The target is the aminoacrylate peracid reductase RutC from Pseudomonadota: MSSAIVRHETPHSMKEAWAREFSEAIEIPAGAKCIVLSGVGALPSNFDAEPHTVAHFGDTRAQTKSVLDQITEILGSKGYTLGDVVAVQAIFVGDPAHNGKPDYEGFSSVYLDYFGSKTQPNLPTRTRSQVVGLVEPGWLVEITVTAAKTA

The starting design is a 90-residue minibinder: SRRSEEELERLLREGQREMKKSKNPEIRKVFSRFLGYASYGFFYEELVEKSRERLSRLFEEDPSDKKLIRLLEAILEVLRRMRREREEES

Predicted structure:
């Protein structure tokens, strides 16, 4: 029985920068501790703006930072780190400032400070998708993670 | 009450403005998060208290942000008052 988390690189990681942003697959051994988080959205950050608007929460970069900082704290309070994250699911809505399309570049620019960086090199699996709406109308992104570690 | 809610909103706006003036990046970060949690009121009481505890230690180490220290206390007082008001309706 393997006792380690095994992270498999994408086949194109040596040729394409985008392929170095996530793992192709991650094997979790029997006996590992796992935690699954509920989806997390941004905290309000601009109290001069109307509640429930994008302006109240910030742009995709600001919202992604808020969400990933919150995830870091939630995991930390339960004995996990970002290095333990094995799956990231990011759900977007269209951004009016980007012609109604998700701001994937804004998300990626922040995401890479938390995953695949010099200080946190571990890459999770990653899914990004667009939905019609999120429960909070001002959110542009909502993220859930799964983390796992060996005892 | 609506009066307490309006006072909280005013304090959150003032806290945001004063937080941006702080020269201490860690205080700016933690205070911003505290404001976000406080804006949701009772739903995040544990996270409000956790961020309060961290701010107290940061202000002890760097007490130069006197207005932020007073705003922290003012926001906490309003939150406590809103809790008492809710309990009286039960």
């Amino acid at each position: 029985m393997s006792s380690a988390i095994v992270r498999h690189e994408t086949p194109h990681s040596m040729k394409e920068a985008w392929a170095r942003e996530f793992s192709e697959a991650i094997e979790i051994p029997a006996g590992a501790k796992c935690i699954v988080l509920s989806g997390v959205g941004a905290l309000p950050s601009n109290f001069d703006a109307e509640p429930h608007t994008v302006a109240h929460f910030g742009d995709t970069r600001a919202q992604t930072k808020s969400v990933l900082d919150q995830i870091t704290e939630i995991l930390g309070s339960k004995g996990y780190t970002l290095g333990d994250v094995v799956a990231v699911q990011a759900i977007f809505v269209g951004d009016p400032a980007h012609n109604g399309k998700p701001d994937y570049e804004g998300f990626s620019s922040v995401y890479l400070d938390y995953f695949g960086s010099k200080t946190q090199p571990n890459l999770p699996t990653r899914t990004r998708s667009q939905v019609v709406g999120l429960v909070e109308p001002g959110w542009l992104v909502e993220i859930t993670v799964t983390a796992a570690k060996t005892a | 009450s609506r009066r307490s809610e309006e006072e909280l909103e005013r304090l959150l706006r003032e806290g945001q403005r004063e937080m941006k003036k702080s020269k201490n990046p860690e205080i700016r970060k933690v205070f911003s998060r505290f404001l976000g949690y406080a804006s949701y009121g009772f739903f995040y009481e544990e996270l409000v208290e956790k961020s309060r505890e961290r701010l107290s230690r940061l202000f002890e180490e760097d007490p130069s942000d006197k207005k932020l220290i007073r705003l922290l206390e003012a926001i906490l007082e309003v939150l406590r008052r809103m809790r008492r008001e809710r309990e009286e309706e039960s």

The site combines a target loop (L43, P44, S45, N46, F47, D48) with helical target residues (H56, F57, K65, D69, Q70, E73, I74, S77). Nothing here is measured: structures and effects on binding all come from a model. Every substitution is in the binder, and each variant is made from, and compared with, the best design so far.

In helix 1, binder R13 and Q16 both lie against target F47, and Q16 also touches N46 and hydrogen-bonds to the F47 backbone. What follows from R to K at position 13 and Q to K at position 16?

Prediction: The pair is expected to reduce affinity. The model cannot place this variant reliably, so its contacts are unknown. Lysine may be a poor stand-in for the glutamine amide, though either substitution could be responsible.

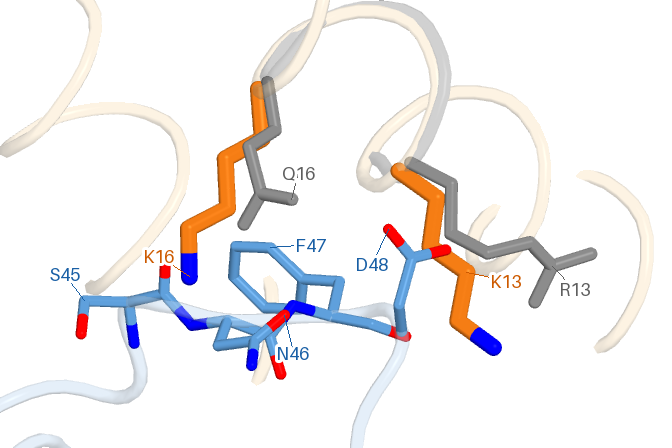
R to K at 13 and Q to K at 16, overlaid on the earlier pose by target S45 to D48, with old side chains gray, new ones orange and target residues blue. Throughout, dashed lines are the polar contacts of just the one model drawn; some don't hold up in repeat predictions, and the text doesn't count them.

Binder L47, in helix 3, has no lasting contact with the target. What does L to K at position 47 do?

Prediction: It is expected to enhance affinity greatly, and it is kept. The lysine only grazes target I74, binder Q16 gains a hydrogen bond to target N46, and binder R33 and Y40 lose some packing. These shifts hardly explain so large an effect.

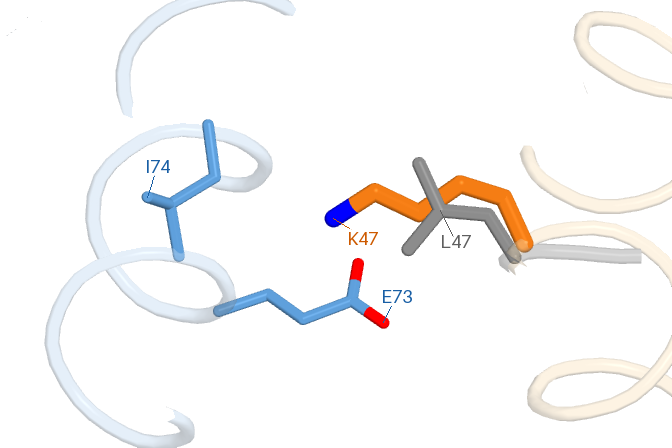
L to K at 47, with target E73 and I74.

Binder R13 now rests on target F47 and D48, and L35, in helix 2, on F47. How do R to Y at position 13 and L to G at position 35 fare?

Prediction: Binding is predicted to be severely impaired, and no dependable pose emerges. Glycine removes a hydrophobic side chain and tends to destabilize helices, while tyrosine removes a positive charge near target D48; either could matter.

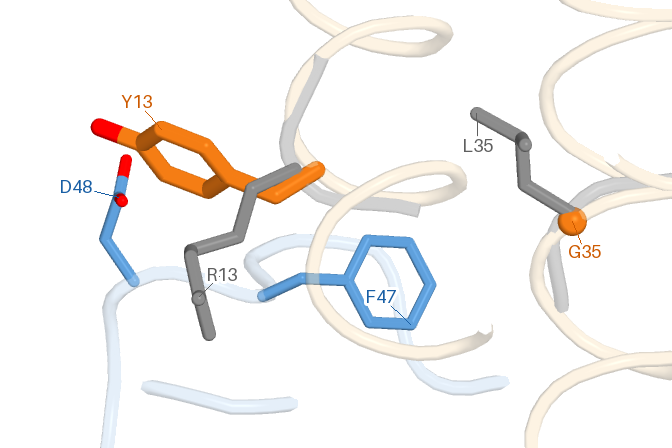
R to Y at 13 and L to G at 35, overlaid on the earlier pose by target F47 and D48.

Binder R33, in helix 2, forms a salt bridge with target E73. What about R to K at position 33?

Prediction: This is expected to reduce affinity. Lysine keeps the bridge, and binder Q16 adds a hydrogen bond to target D48, so the contacts leave the result unexplained.

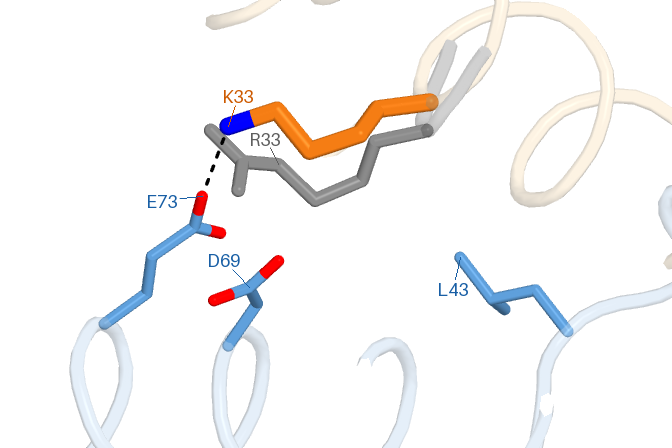
R to K at 33, with target L43, D69 and E73.

Binder S39, in helix 2, sits against target F47, while binder F43, in a loop, makes no regular contact. What comes of S to A at position 39 and F to E at position 43?

Prediction: Together they are predicted to impair binding. Alanine meets target P44 instead of F47, and the glutamate stays unengaged. Binder R33 and Y40 gain packing, but Q16 lets go of target N46, which may cost more.

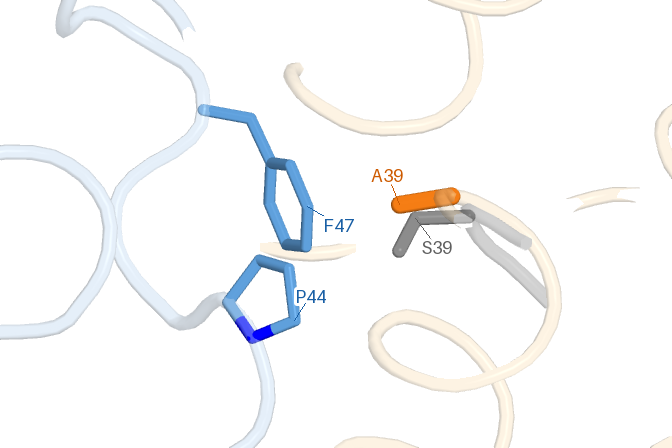
S to A at 39, with target P44 and F47.

Binder L35 touches target F47, and S51, in helix 3, has no settled partner. What happens with L to M at position 35 and S to Q at position 51?

Prediction: The variant is predicted to improve binding and becomes the best design so far. Methionine stays on F47, and the longer glutamine hydrogen-bonds to target E73. Binder R54 gains a salt bridge to E73, and Q16 a hydrogen bond to target D48. The added polar contacts plausibly help.

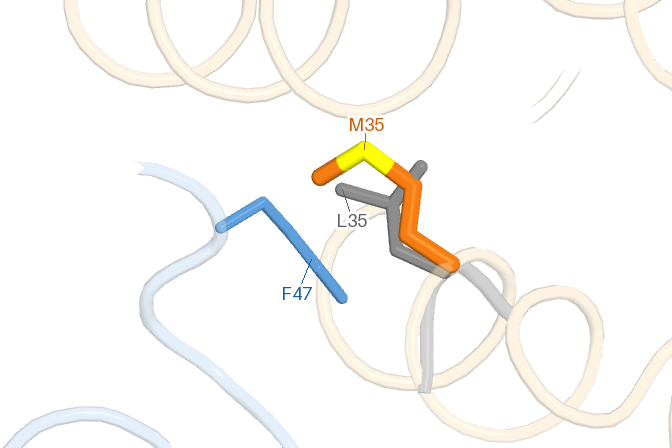
L to M at 35, with target F47.

Binder Q16 hydrogen-bonds to target N46, D48 and the F47 backbone; binder K47 brushes target I74. How does the design respond to Q to N at position 16 and K to Y at position 47?

Prediction: Affinity is expected to be sharply reduced. Asparagine still touches target F47 but loses the hydrogen bonds, probably because it is too short. Tyrosine only skims I74, and binder Q51 releases target E73, although R17 gains a salt bridge to target D48.

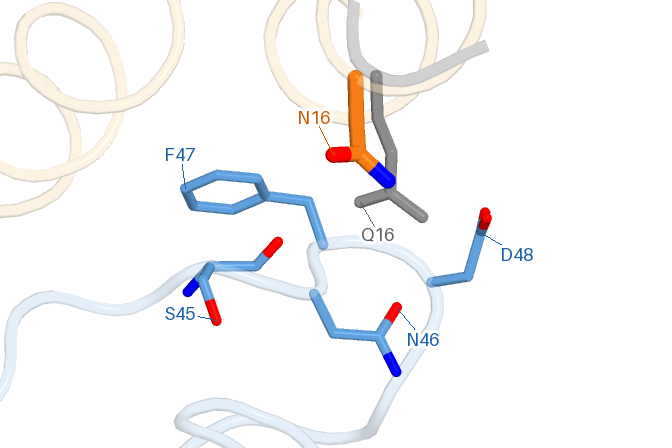
Q to N at 16, with target S45 to D48.

In helix 2, binder G36 lies just within reach of target L43, P44 and F47, and Y40 rests on P44. What of G to R at position 36 and Y to H at position 40?

Prediction: These are predicted to impair binding badly, leaving the pose uncertain. Arginine may crowd a spot where glycine lets the helix approach the loop, though histidine could also contribute.

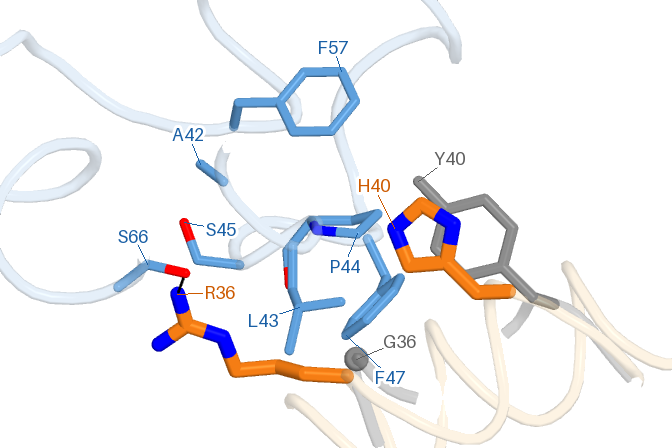
G to R at 36 and Y to H at 40, with target residues including L43, P44 and F47.

Binder E9, in helix 1, has no consistent contact; R54, in helix 3, packs and pairs with target E73. Where do E to Y at position 9 and R to K at position 54 lead?

Prediction: They are expected to enhance affinity, and both carry forward. Tyrosine reaches target F47 and lysine preserves the salt bridge, while binder Q16 loses its bond to target D48. Extra cover for the F47 ring may help, but neither substitution is tested alone.

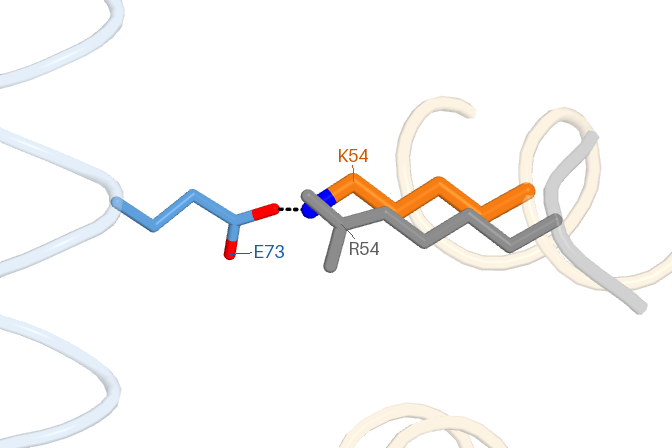
R to K at 54, with target E73.

Binder Y40 leans on target P44, and binder K47 is at the edge of target I74. What results from Y to A at position 40 and K to M at position 47?

Prediction: Reduced affinity is expected. Alanine scarcely reaches target L43 and P44, and methionine meets target E73. Binder Y9 gains target P51 and H56, but Q16 loses N46. Thinner cover of the loop is one possible cause.

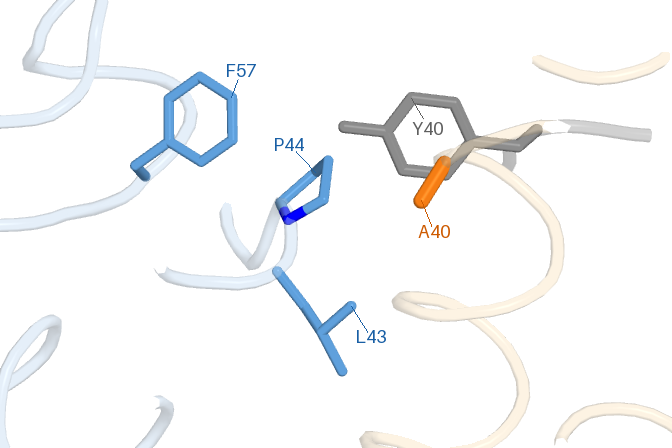
Y to A at 40, with target L43, P44 and F57.

Binder S39 adjoins target F47, and K54 pairs with target E73. What is the effect of S to T at position 39 and K to L at position 54?

Prediction: The pair is predicted to impair binding strongly. Threonine touches both target P44 and F47, while leucine gives up the salt bridge. The branched threonine may fit poorly so close to the loop, though its share of the effect is unknown.

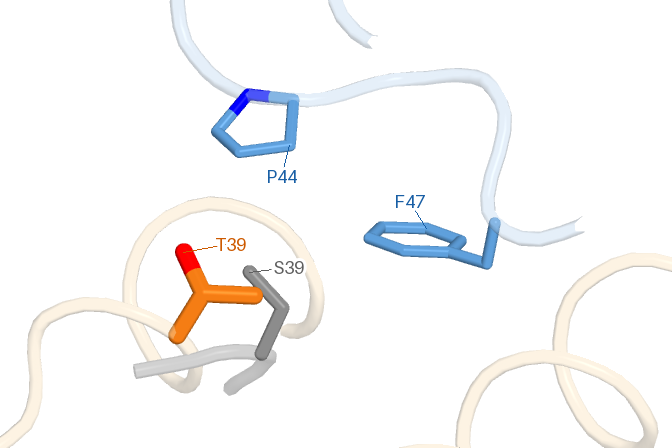
S to T at 39, with target P44 and F47.

Binder R13 spans target F47 and D48, and Q16 holds N46 and F47. How do R to F at position 13 and Q to R at position 16 play out?

Prediction: They are expected to reduce affinity greatly. Phenylalanine touches only target D48, while arginine lies on N46 and hydrogen-bonds to the S45 backbone. Both positions abandon F47, a likely reason.

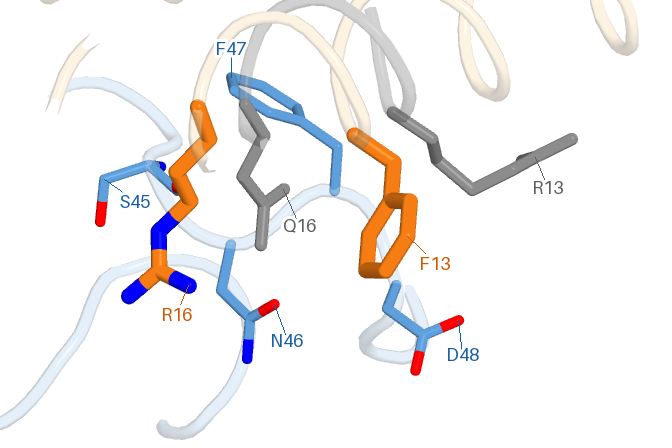
R to F at 13 and Q to R at 16, with target S45 to D48.

From those same contacts, what about R to Q at position 13 and Q to Y at position 16?

Prediction: This variant is predicted to impair binding. Glutamine takes over the bond to the target F47 backbone, and tyrosine spreads along S45 to D48, hydrogen-bonding to N46. Salt bridges form elsewhere, but binder Y9 leaves F47 and Q51 leaves target E73. The bulky ring may shift the overall fit.

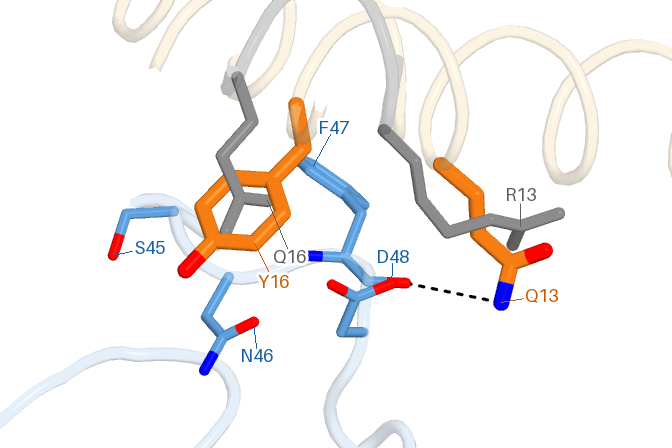
R to Q at 13 and Q to Y at 16, with target S45 to D48.

Binder Y9 covers target F47, and K54 bridges to target E73. What do Y to L at position 9 and K to I at position 54 bring?

Prediction: Affinity is expected to stay about the same, and neither is kept. Leucine just grazes F47 and isoleucine disengages, while binder R13 gains a bond to the F47 backbone and a salt bridge to target D48. These may compensate, and the bridge from position 54 appears dispensable.

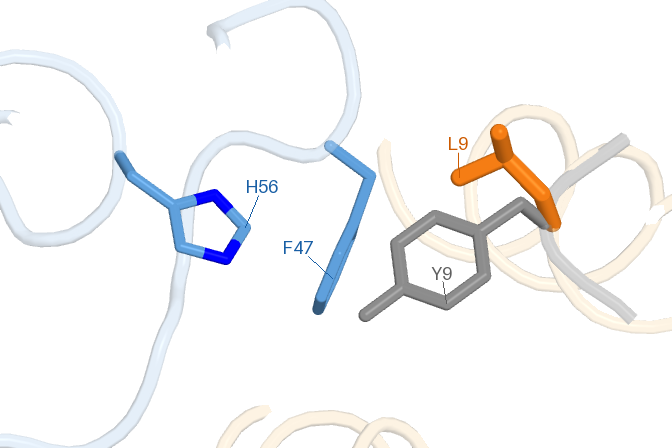
Y to L at 9, with target F47 and H56.

Binder P25, in helix 2, has no stable contact, and G36 lightly touches the target loop. What happens with P to E at position 25 and G to R at position 36?

Prediction: Binding is predicted to be heavily impaired. Glutamate finds no partner. Arginine hydrogen-bonds to target S66 and the L43 and P44 backbone, but binder R33, Q51 and K54 all lose their bonds to target E73. Its bulk probably displaces the binder, consistent with the earlier arginine here.

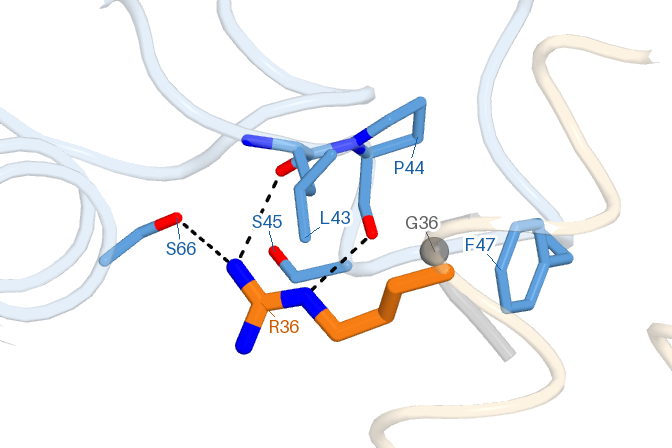
G to R at 36, with target L43, P44, S45, F47 and S66.

Binder R33 pairs with target E73, while binder F43 remains unengaged. How do R to L at position 33 and F to E at position 43 compare?

Prediction: They are predicted to improve binding, and both are retained. Leucine trades the salt bridge for packing against target D69, and glutamate again makes no steady contact. Position 33 may benefit more from fit than charge, though the substitutions are not separated.

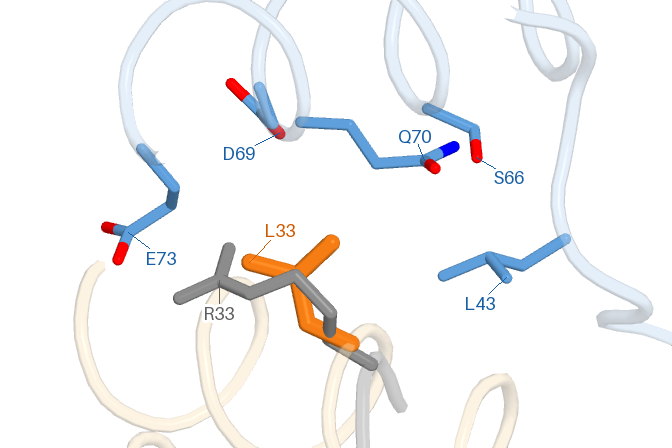
R to L at 33, with target L43, S66, D69, Q70 and E73.

Neither binder V30, in helix 2, nor R80, in helix 4, has a lasting target contact. What follows from V to T at position 30 and R to E at position 80?

Prediction: Little change in affinity is expected, and neither is adopted. Binder L33 adds packing against target E73, but both new residues stay out of the interface, which probably explains the result.

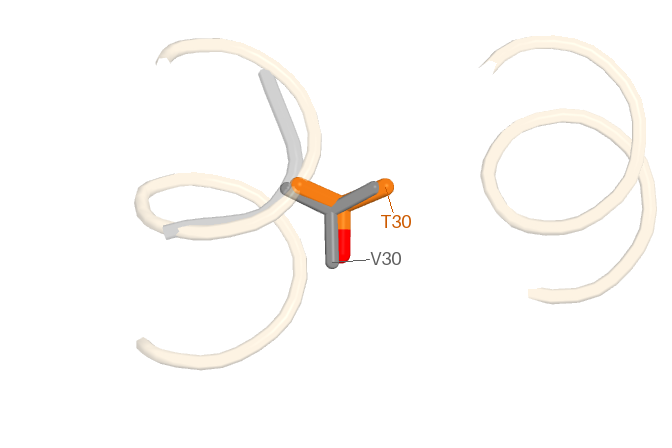
V to T at 30, with no target residue near enough to draw.

The best design overall carries Y9, L33, M35, E43, K47, Q51 and K54. Its interface is confidently modelled, and it is predicted to bind far better than the start.

Final sequence: SRRSEEELYRLLREGQREMKKSKNPEIRKVFSLFMGYASYGFEYEEKVEKQREKLSRLFEEDPSDKKLIRLLEAILEVLRRMRREREEES

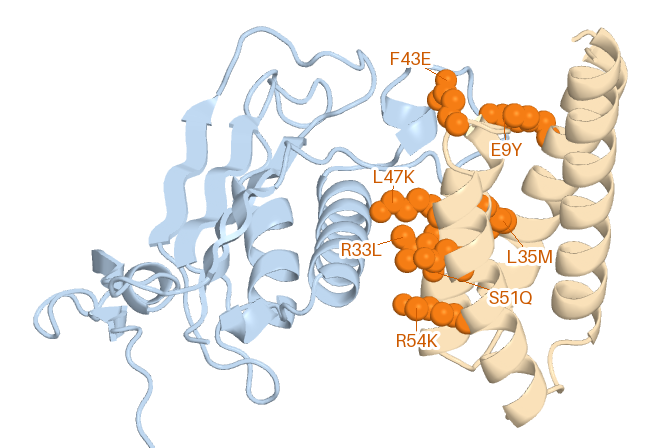
The final complex, with the target pale blue, the binder pale orange and side chains that differ from the start as orange spheres.

The predictions favor a binder that surrounds target F47, here with Y9, L12, R13, Q16, M35 and S39. They favor glutamine at binder position 16, whose amide reaches target N46, D48 and the F47 backbone; every variant replacing it also carries another substitution, but all are expected to reduce affinity. In helix 2, they favor glycine at 36 and serine at 39 close to the loop, with aromatic Y37 and Y40 over target L43 and P44.

On the target's helical side, binder K29 and L33 lie against D69 and K54 pairs with E73, although salt bridges to E73 seem negotiable. Lysine at binder position 47 gives the clearest predicted gain from a single substitution, despite little direct contact. The predictions argue against bulk at position 36, uncovering target F47, and accepting new contacts at the expense of the existing fit.